Engineer: The target is a histidine kinase from Bacillota.

Target sequence: MARILIAEDEEVLRMLMVDTLEDEGHELDEAADGEEAINSIMENDYDLILLDHMMPLYTGLEVIEKIRKSPDKGMVKIMMVSAKSQQADKDLVLKSGADYFIAKPYSPAELVQRIEDILNEEN

Starting minibinder: QLPPIDLKKLKRELSDEAFFAFLRREFYAYVAIKLEKGEMTPDEAEDLSADFRSWMRFLEEKARQ

A model of the two together, with the target as the first chain:
């Protein structure tokens, strides 16, 4: 069991991810925009953040930048989710301080497996 | 005006077919609004829609178990 934050603007996709990952035994919190994501991360201890690159208020990059400056949350594991059409942004995302990256479109099984792999890694 | 949609409640109360139809309507309404407002490009909409279709296929397969 892990505690995961899903930061995704689109309500249906967010619910599907939450429902699927809860069925896998994880505890899920949700954020609909970058401001909600930052507030949740600063107030809670998460094992992994799934962060959409394109959100209202703060972009995923802006969220990462703010979190990495935190003295006690700066080491949280973050996976960025980015559209394939944003390939040029991939190198920037990796330099931004994200720990992991997954490109849309992905299969739900691929997402579930990637999260399991990340959570089982030795830090 | 309207209260936020409680998707977990609808999942419990609707048949699988009715729930899946509702999810499709909500998702594509979201995309249409974002495109109309210029808050999403057509390429971004297609990428998101491909993700949604993959998720719906996954959900429909789980419902058969």
């Amino acid at each position: 069991m892990a505690r995961i934050l899903i930061a995704e603007d689109e309500e249906v996709l967010r619910m599907l991810m939450v429902d699927t990952l809860e069925d896998e035994g994880h505890e899920l919190d949700e954020a609909a925009d970058g401001e909600e994501a930052i507030n949740s991360i600063m107030e809670n201890d998460y094992d992994l953040i799934l962060l959409d690159h394109m959100m209202p208020l703060y972009t995923g990059l802006e969220v990462i930048e703010k979190i990495r400056k935190s003295p006690d949350k700066g080491m949280v594991k973050i996976m960025m989710v980015s559209a394939k059409s944003q390939q040029a942004d991939k190198d920037l995302v990796l330099k931004s301080g994200a720990d992991y990256f997954i490109a849309k479109p992905y299969s739900p099984a691929e997402l579930v497996q990637r999260i399991e792999d990340i959570l089982n890694e030795e830090n | 005006q309207l209260p936020p949609i409680d998707l977990k409640k609808l999942k419990r109360e609707l048949s699988d077919e009715a729930f899946f139809a509702f999810l499709r309507r909500e998702f594509y309404a979201y995309v249409a609004i974002k495109l109309e407002k210029g808050e999403m490009t057509p390429d971004e909409a297609e990428d998101l829609s491909a993700d949604f279709r993959s998720w719906m296929r996954f959900l429909e397969e789980k419902a058969r178990q």

Analyst: All structures and binding outcomes here are computed predictions, not measurements.

Engineer: Would glutamine in place of Tyr30 change how the binder holds the target?

Analyst: No, predicted binding is essentially the same. Tyr30, on helix 2, hydrogen-bonds to target Asp9 and lies against Asp9 and Glu10, while glutamine only grazes Glu10 through Val12. The contacts don't explain why that loss is tolerated. The starting design remains the incumbent.

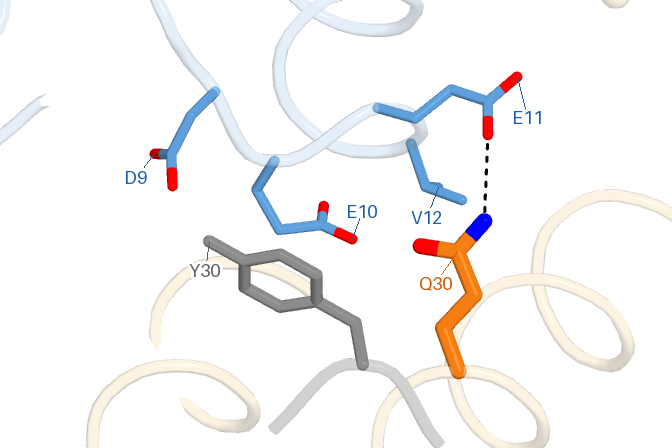
Glutamine (orange) in place of Tyr30 (gray), with target Asp9, Glu10, Glu11 and Val12 in blue. Only one of the repeated predictions is pictured each time, with dashes for its possible hydrogen bonds; the text counts only contacts that most of the models share.

Engineer: What is expected from tryptophan in place of Phe19 together with alanine in place of Asp47?

Analyst: Probably diminished binding. Phe19, on helix 2, brushes target Met15, while Asp47, on helix 3, touches target Ala83 and hydrogen-bonds to Ser85. Alanine's side chain cannot make that bond, but the variant cannot be placed reliably, and neither substitution can be blamed alone.

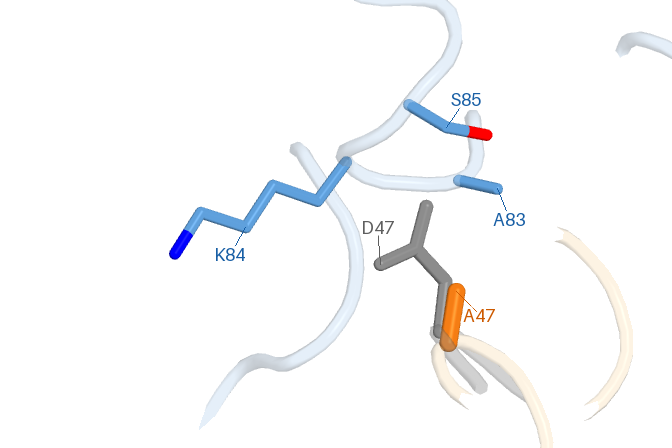
Alanine in place of Asp47, with target Ala83, Lys84 and Ser85.

Engineer: Does phenylalanine in place of Trp55 give better affinity than the incumbent has?

Analyst: No, about equal predicted affinity. Trp55, on helix 3, fills a largely hydrophobic patch of target Leu13, Leu16, Met17, Thr20, Tyr106, Pro108 and Leu111. The smaller ring reaches all but Thr20, which may be why it suffices. Tryptophan stays.

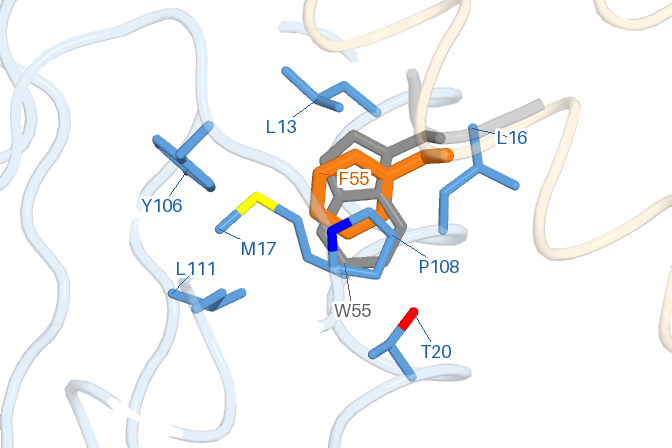
Phenylalanine in place of Trp55, with target Leu13, Leu16, Met17 and Tyr106.

Engineer: Evaluate arginine in place of Lys8.

Analyst: It has no discernible effect on modelled affinity. This helix 1 position trades a salt bridge with target Glu22 for one with Glu30, apparently an even exchange.

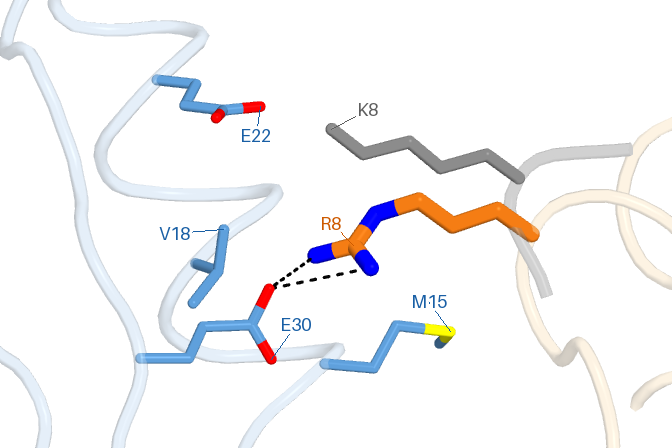
Arginine in place of Lys8, with target Glu22 and Glu30.

Engineer: Would glutamate in place of both Arg25 and Arg57 alter binding?

Analyst: No, the prediction is essentially unchanged. These positions, on helices 2 and 3, make no lasting contact with the target before or after, which probably explains why reversing their charges matters little.

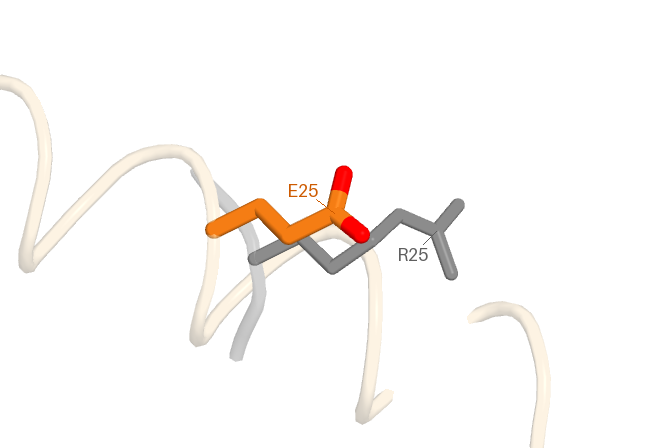
Glutamate in place of Arg25, with no target residue near enough to show.

Engineer: What is the expected outcome of arginine in place of Glu26?

Analyst: Probably improved binding. Glu26, on helix 2, only skims target Val12. Arginine rests against target Glu11 and Val12 and forms a salt bridge with Glu11. Complementing that negative charge seems to outweigh the loss of hydrogen bonds to target Ser85 and Gln86. This becomes the incumbent.

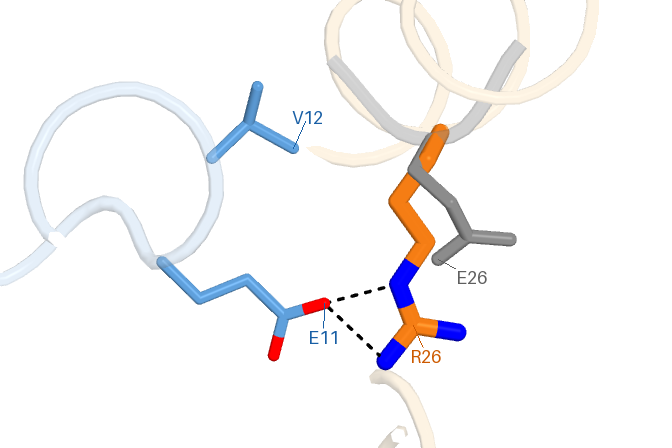
Arginine in place of Glu26, with target Glu11 and Val12.

Engineer: On this background, does phenylalanine in place of Trp55 give better affinity?

Analyst: No, computed affinity is about equal. The ring occupies the same patch, giving up target Thr20 and adding Tyr106 and Ser107, with mixed gains and losses elsewhere. The incumbent keeps tryptophan.

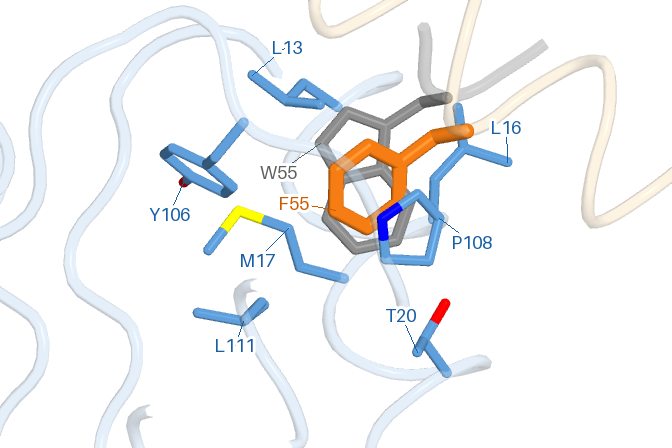
Phenylalanine in place of Trp55, with target Leu16, Thr20, Tyr106 and Pro108.

Engineer: Evaluate tyrosine in place of Met40.

Analyst: No discernible effect on affinity is predicted. This loop residue goes from grazing target Met54 to lying against it. Elsewhere the binder regains two hydrogen bonds but loses two salt bridges, so the changes may cancel. Methionine stays.

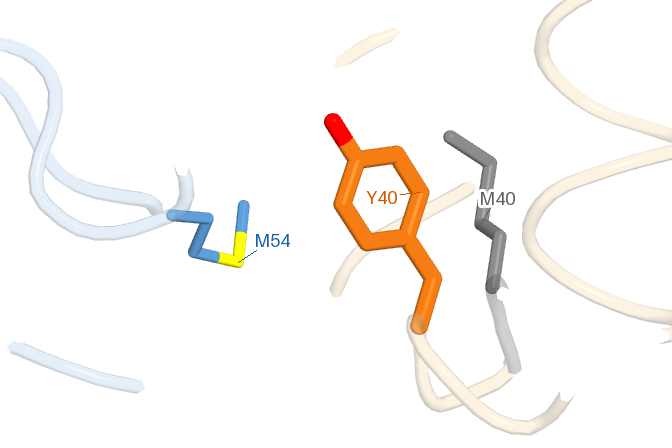
Tyrosine in place of Met40, with target Met54.

Engineer: Would threonine in place of Asp51 make it bind any differently?

Analyst: Yes, it is predicted to bind more strongly. Asp51, on helix 3, forms a salt bridge with target Lys104. Threonine instead sits against target Tyr106 and hydrogen-bonds to its backbone, while binder Asp47, Leu48 and Ala50 settle against target Lys104 and Pro105. A small, uncharged side chain may let the helix seat better. This is the new incumbent.

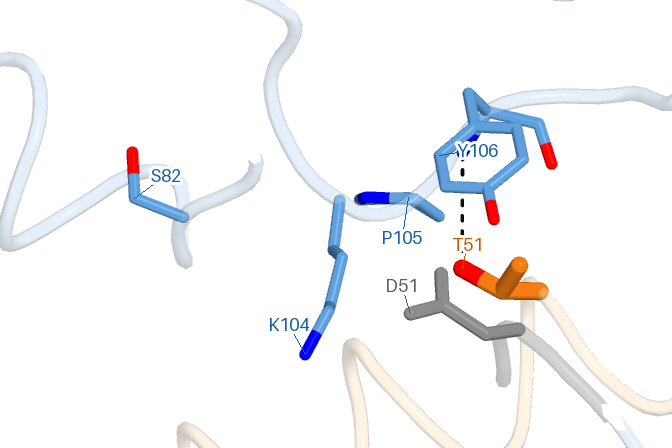
Threonine in place of Asp51, with target Lys104, Pro105 and Tyr106.

Engineer: What is expected from valine in place of Ile5 plus phenylalanine in place of Trp55?

Analyst: Probably improved binding. Loop position 5 only brushes target Glu11 either way. Phe55 keeps all of tryptophan's partners and adds target Ser107. Binder Phe52 and Met56 now meet target Leu16, and Thr51 meets target Leu13 as three other residues leave it. Phenylalanine alone is neutral in earlier rounds and valine is untested alone, so neither gets sole credit. Both join the incumbent.

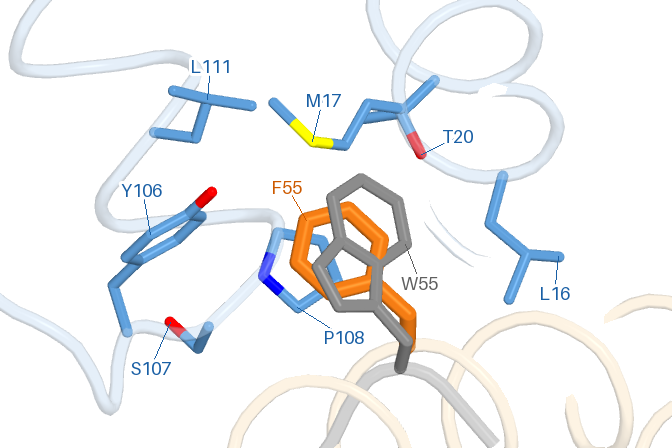
Phenylalanine in place of Trp55, with target Leu16, Tyr106, Ser107 and Pro108.

Engineer: Does threonine in place of Phe27, with tyrosine in place of Phe55, give better affinity?

Analyst: No, far poorer predicted affinity. Position 27, on helix 2, shifts from target Glu10 to Val12. Tyr55 hydrogen-bonds to target Tyr106 but loses Met17, Thr20, Ser107 and Leu111, and binder Thr51 loses its hydrogen bond. A hydroxyl may suit this greasy patch badly, though removing the Phe27 ring could also be responsible.

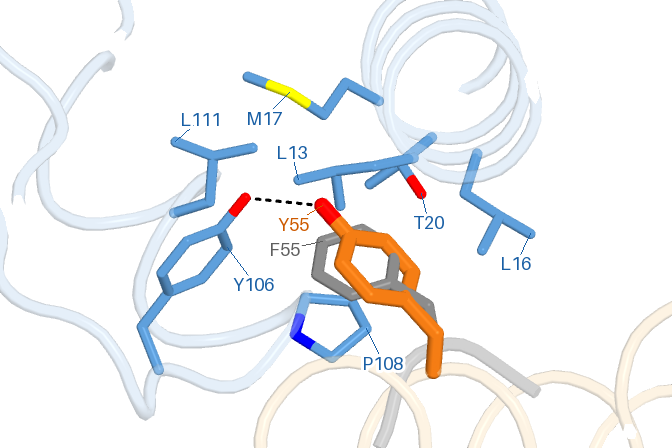
Tyrosine in place of Phe55, with target Leu13, Met17, Tyr106 and Leu111.

Engineer: Evaluate phenylalanine in place of Arg26.

Analyst: Modelled affinity decreases. The ring touches target Glu11 and Val12 but cannot form the salt bridge, and binder Glu44 loses its hydrogen bond to target Gln86. Since arginine outperforms both glutamate and phenylalanine, positive charge is probably what counts here.

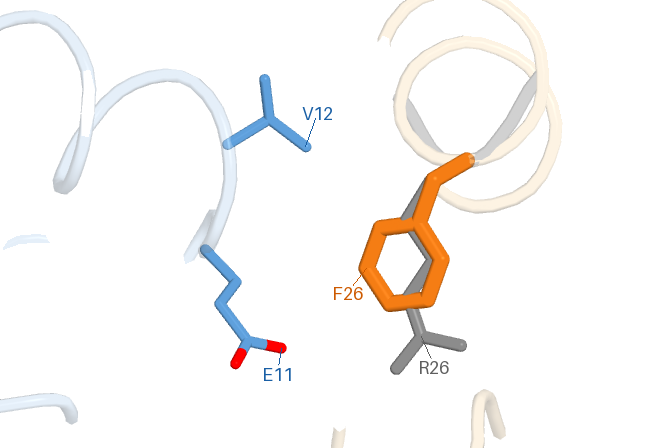
Phenylalanine in place of Arg26, with target Glu11 and Val12.

Engineer: Would phenylalanine in place of Thr51 change binding?

Analyst: Yes, it is predicted to be far weaker. The ring reaches more of the target, adding Met17, Lys104 and Pro105, but forfeits the hydrogen bond to the Tyr106 backbone. Binder Phe27 and Tyr30 also lose packing against target Glu10 and Asp9, suggesting that the bulk disturbs the wider fit.

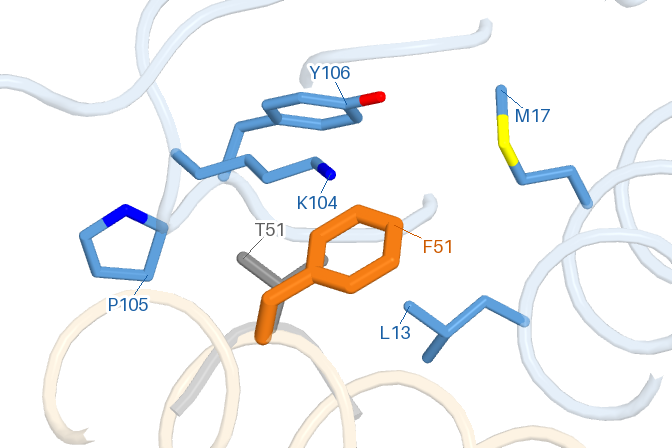
Phenylalanine in place of Thr51, with target Leu13, Met17, Lys104, Pro105 and Tyr106.

Engineer: What is the expected outcome of isoleucine in place of Met56?

Analyst: Probably unchanged binding. Met56, on helix 3, leans on target Leu16, which isoleucine scarcely reaches. Binder Phe52, Phe55 and Leu59 also cover that leucine, perhaps making this contact dispensable. Methionine stays.

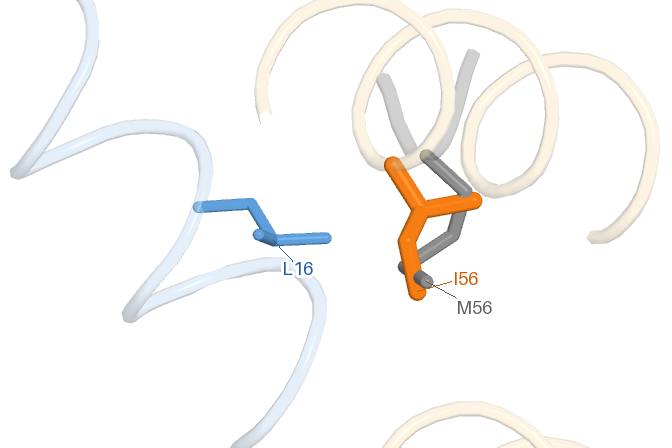
Isoleucine in place of Met56, with target Leu16.

Engineer: Does phenylalanine in place of Leu7 give better affinity?

Analyst: No, about equal computed affinity. Either side chain on helix 1 covers target Glu11, Val12 and Met15, so the ring seems to offer nothing extra, and binder Phe19 loses its packing against Met15. Leucine stays.

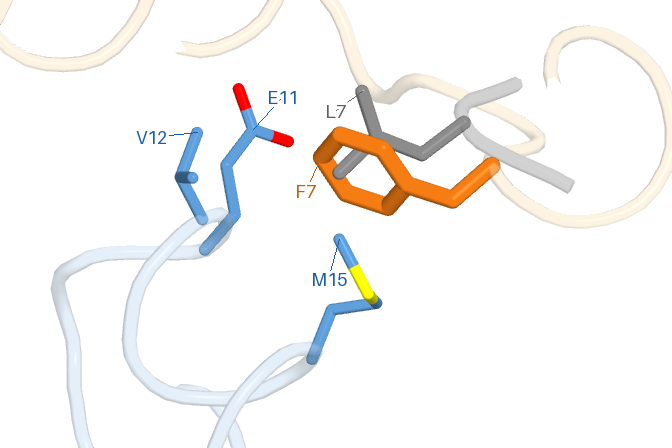
Phenylalanine in place of Leu7, with target Glu11, Val12 and Met15.

Engineer: Evaluate tyrosine in place of Phe19.

Analyst: There is no discernible effect on predicted affinity. Phenylalanine rests on target Met15 and tyrosine only grazes it, which suggests a minor contact. The incumbent stands.

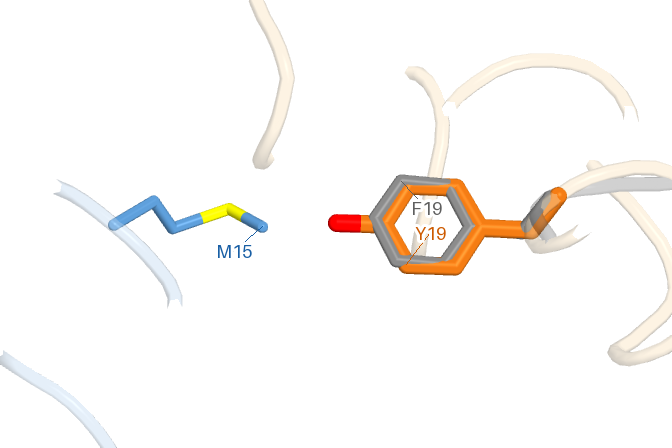
Tyrosine in place of Phe19, with target Met15.

Engineer: Would isoleucine in place of Phe55 leave binding any different?

Analyst: Yes, far weaker binding is expected. Of the ring's eight target partners, isoleucine keeps only Leu16 and Pro108, and binder Thr51 and Ser54 lose their contacts with target Leu13 and Ser107. Hydrophobicity alone seems insufficient without the reach of a ring.

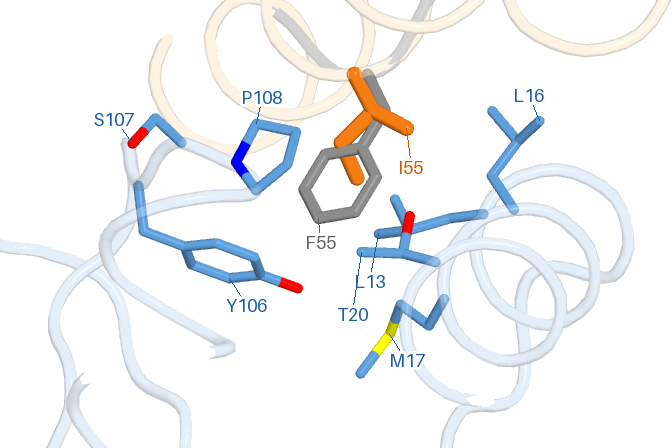
Isoleucine in place of Phe55, with target Leu13, Leu16, Tyr106 and Pro108.

Engineer: Which design is best overall?

Analyst: The incumbent from the tenth round, carrying Val5, Arg26, Thr51 and Phe55. Its predicted binding is far better than the starting design's, and its interface is modelled with confidence.

Its sequence: QLPPVDLKKLKRELSDEAFFAFLRRRFYAYVAIKLEKGEMTPDEAEDLSATFRSFMRFLEEKARQ

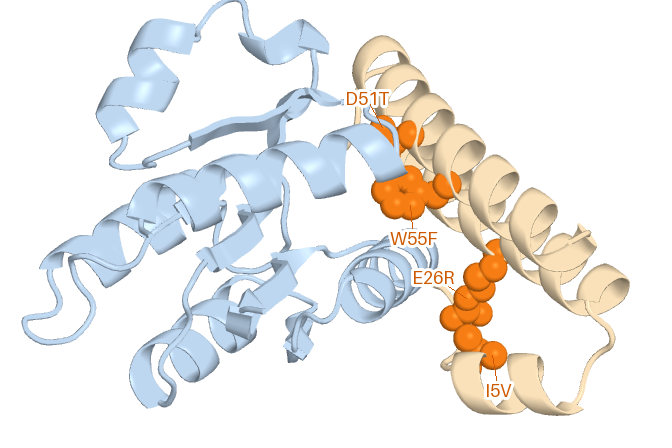
The final complex, with the target pale blue, the binder pale orange and side chains that differ from the start as orange spheres.

Engineer: What does this target want from a binder?

Analyst: The predictions favor an aromatic ring at binder position 55, spanning the hydrophobic patch around target Leu13, Leu16, Met17, Tyr106 and Pro108. Phenylalanine and tryptophan do about equally well when compared directly. At position 51 they favor a small, neutral hydrogen-bonding residue, threonine, against the target's Tyr106 backbone, and at 26 a positive charge, arginine, facing target Glu11.

Around these, binder Phe52, Phe58 and Leu59 extend the hydrophobic face, while Lys11, Lys34 and Lys62 pair with target Asp19, Asp9 and Asp23, though no round tests them. The substitutions tried alone at 7, 8, 19, 30, 40 and 56 change little.

The predictions argue against a short branched side chain at 55, a bulky ring at 51 and losing the positive charge at 26. They also disfavor Thr27 with Tyr55, and Trp19 with Ala47, each judged only as a pair.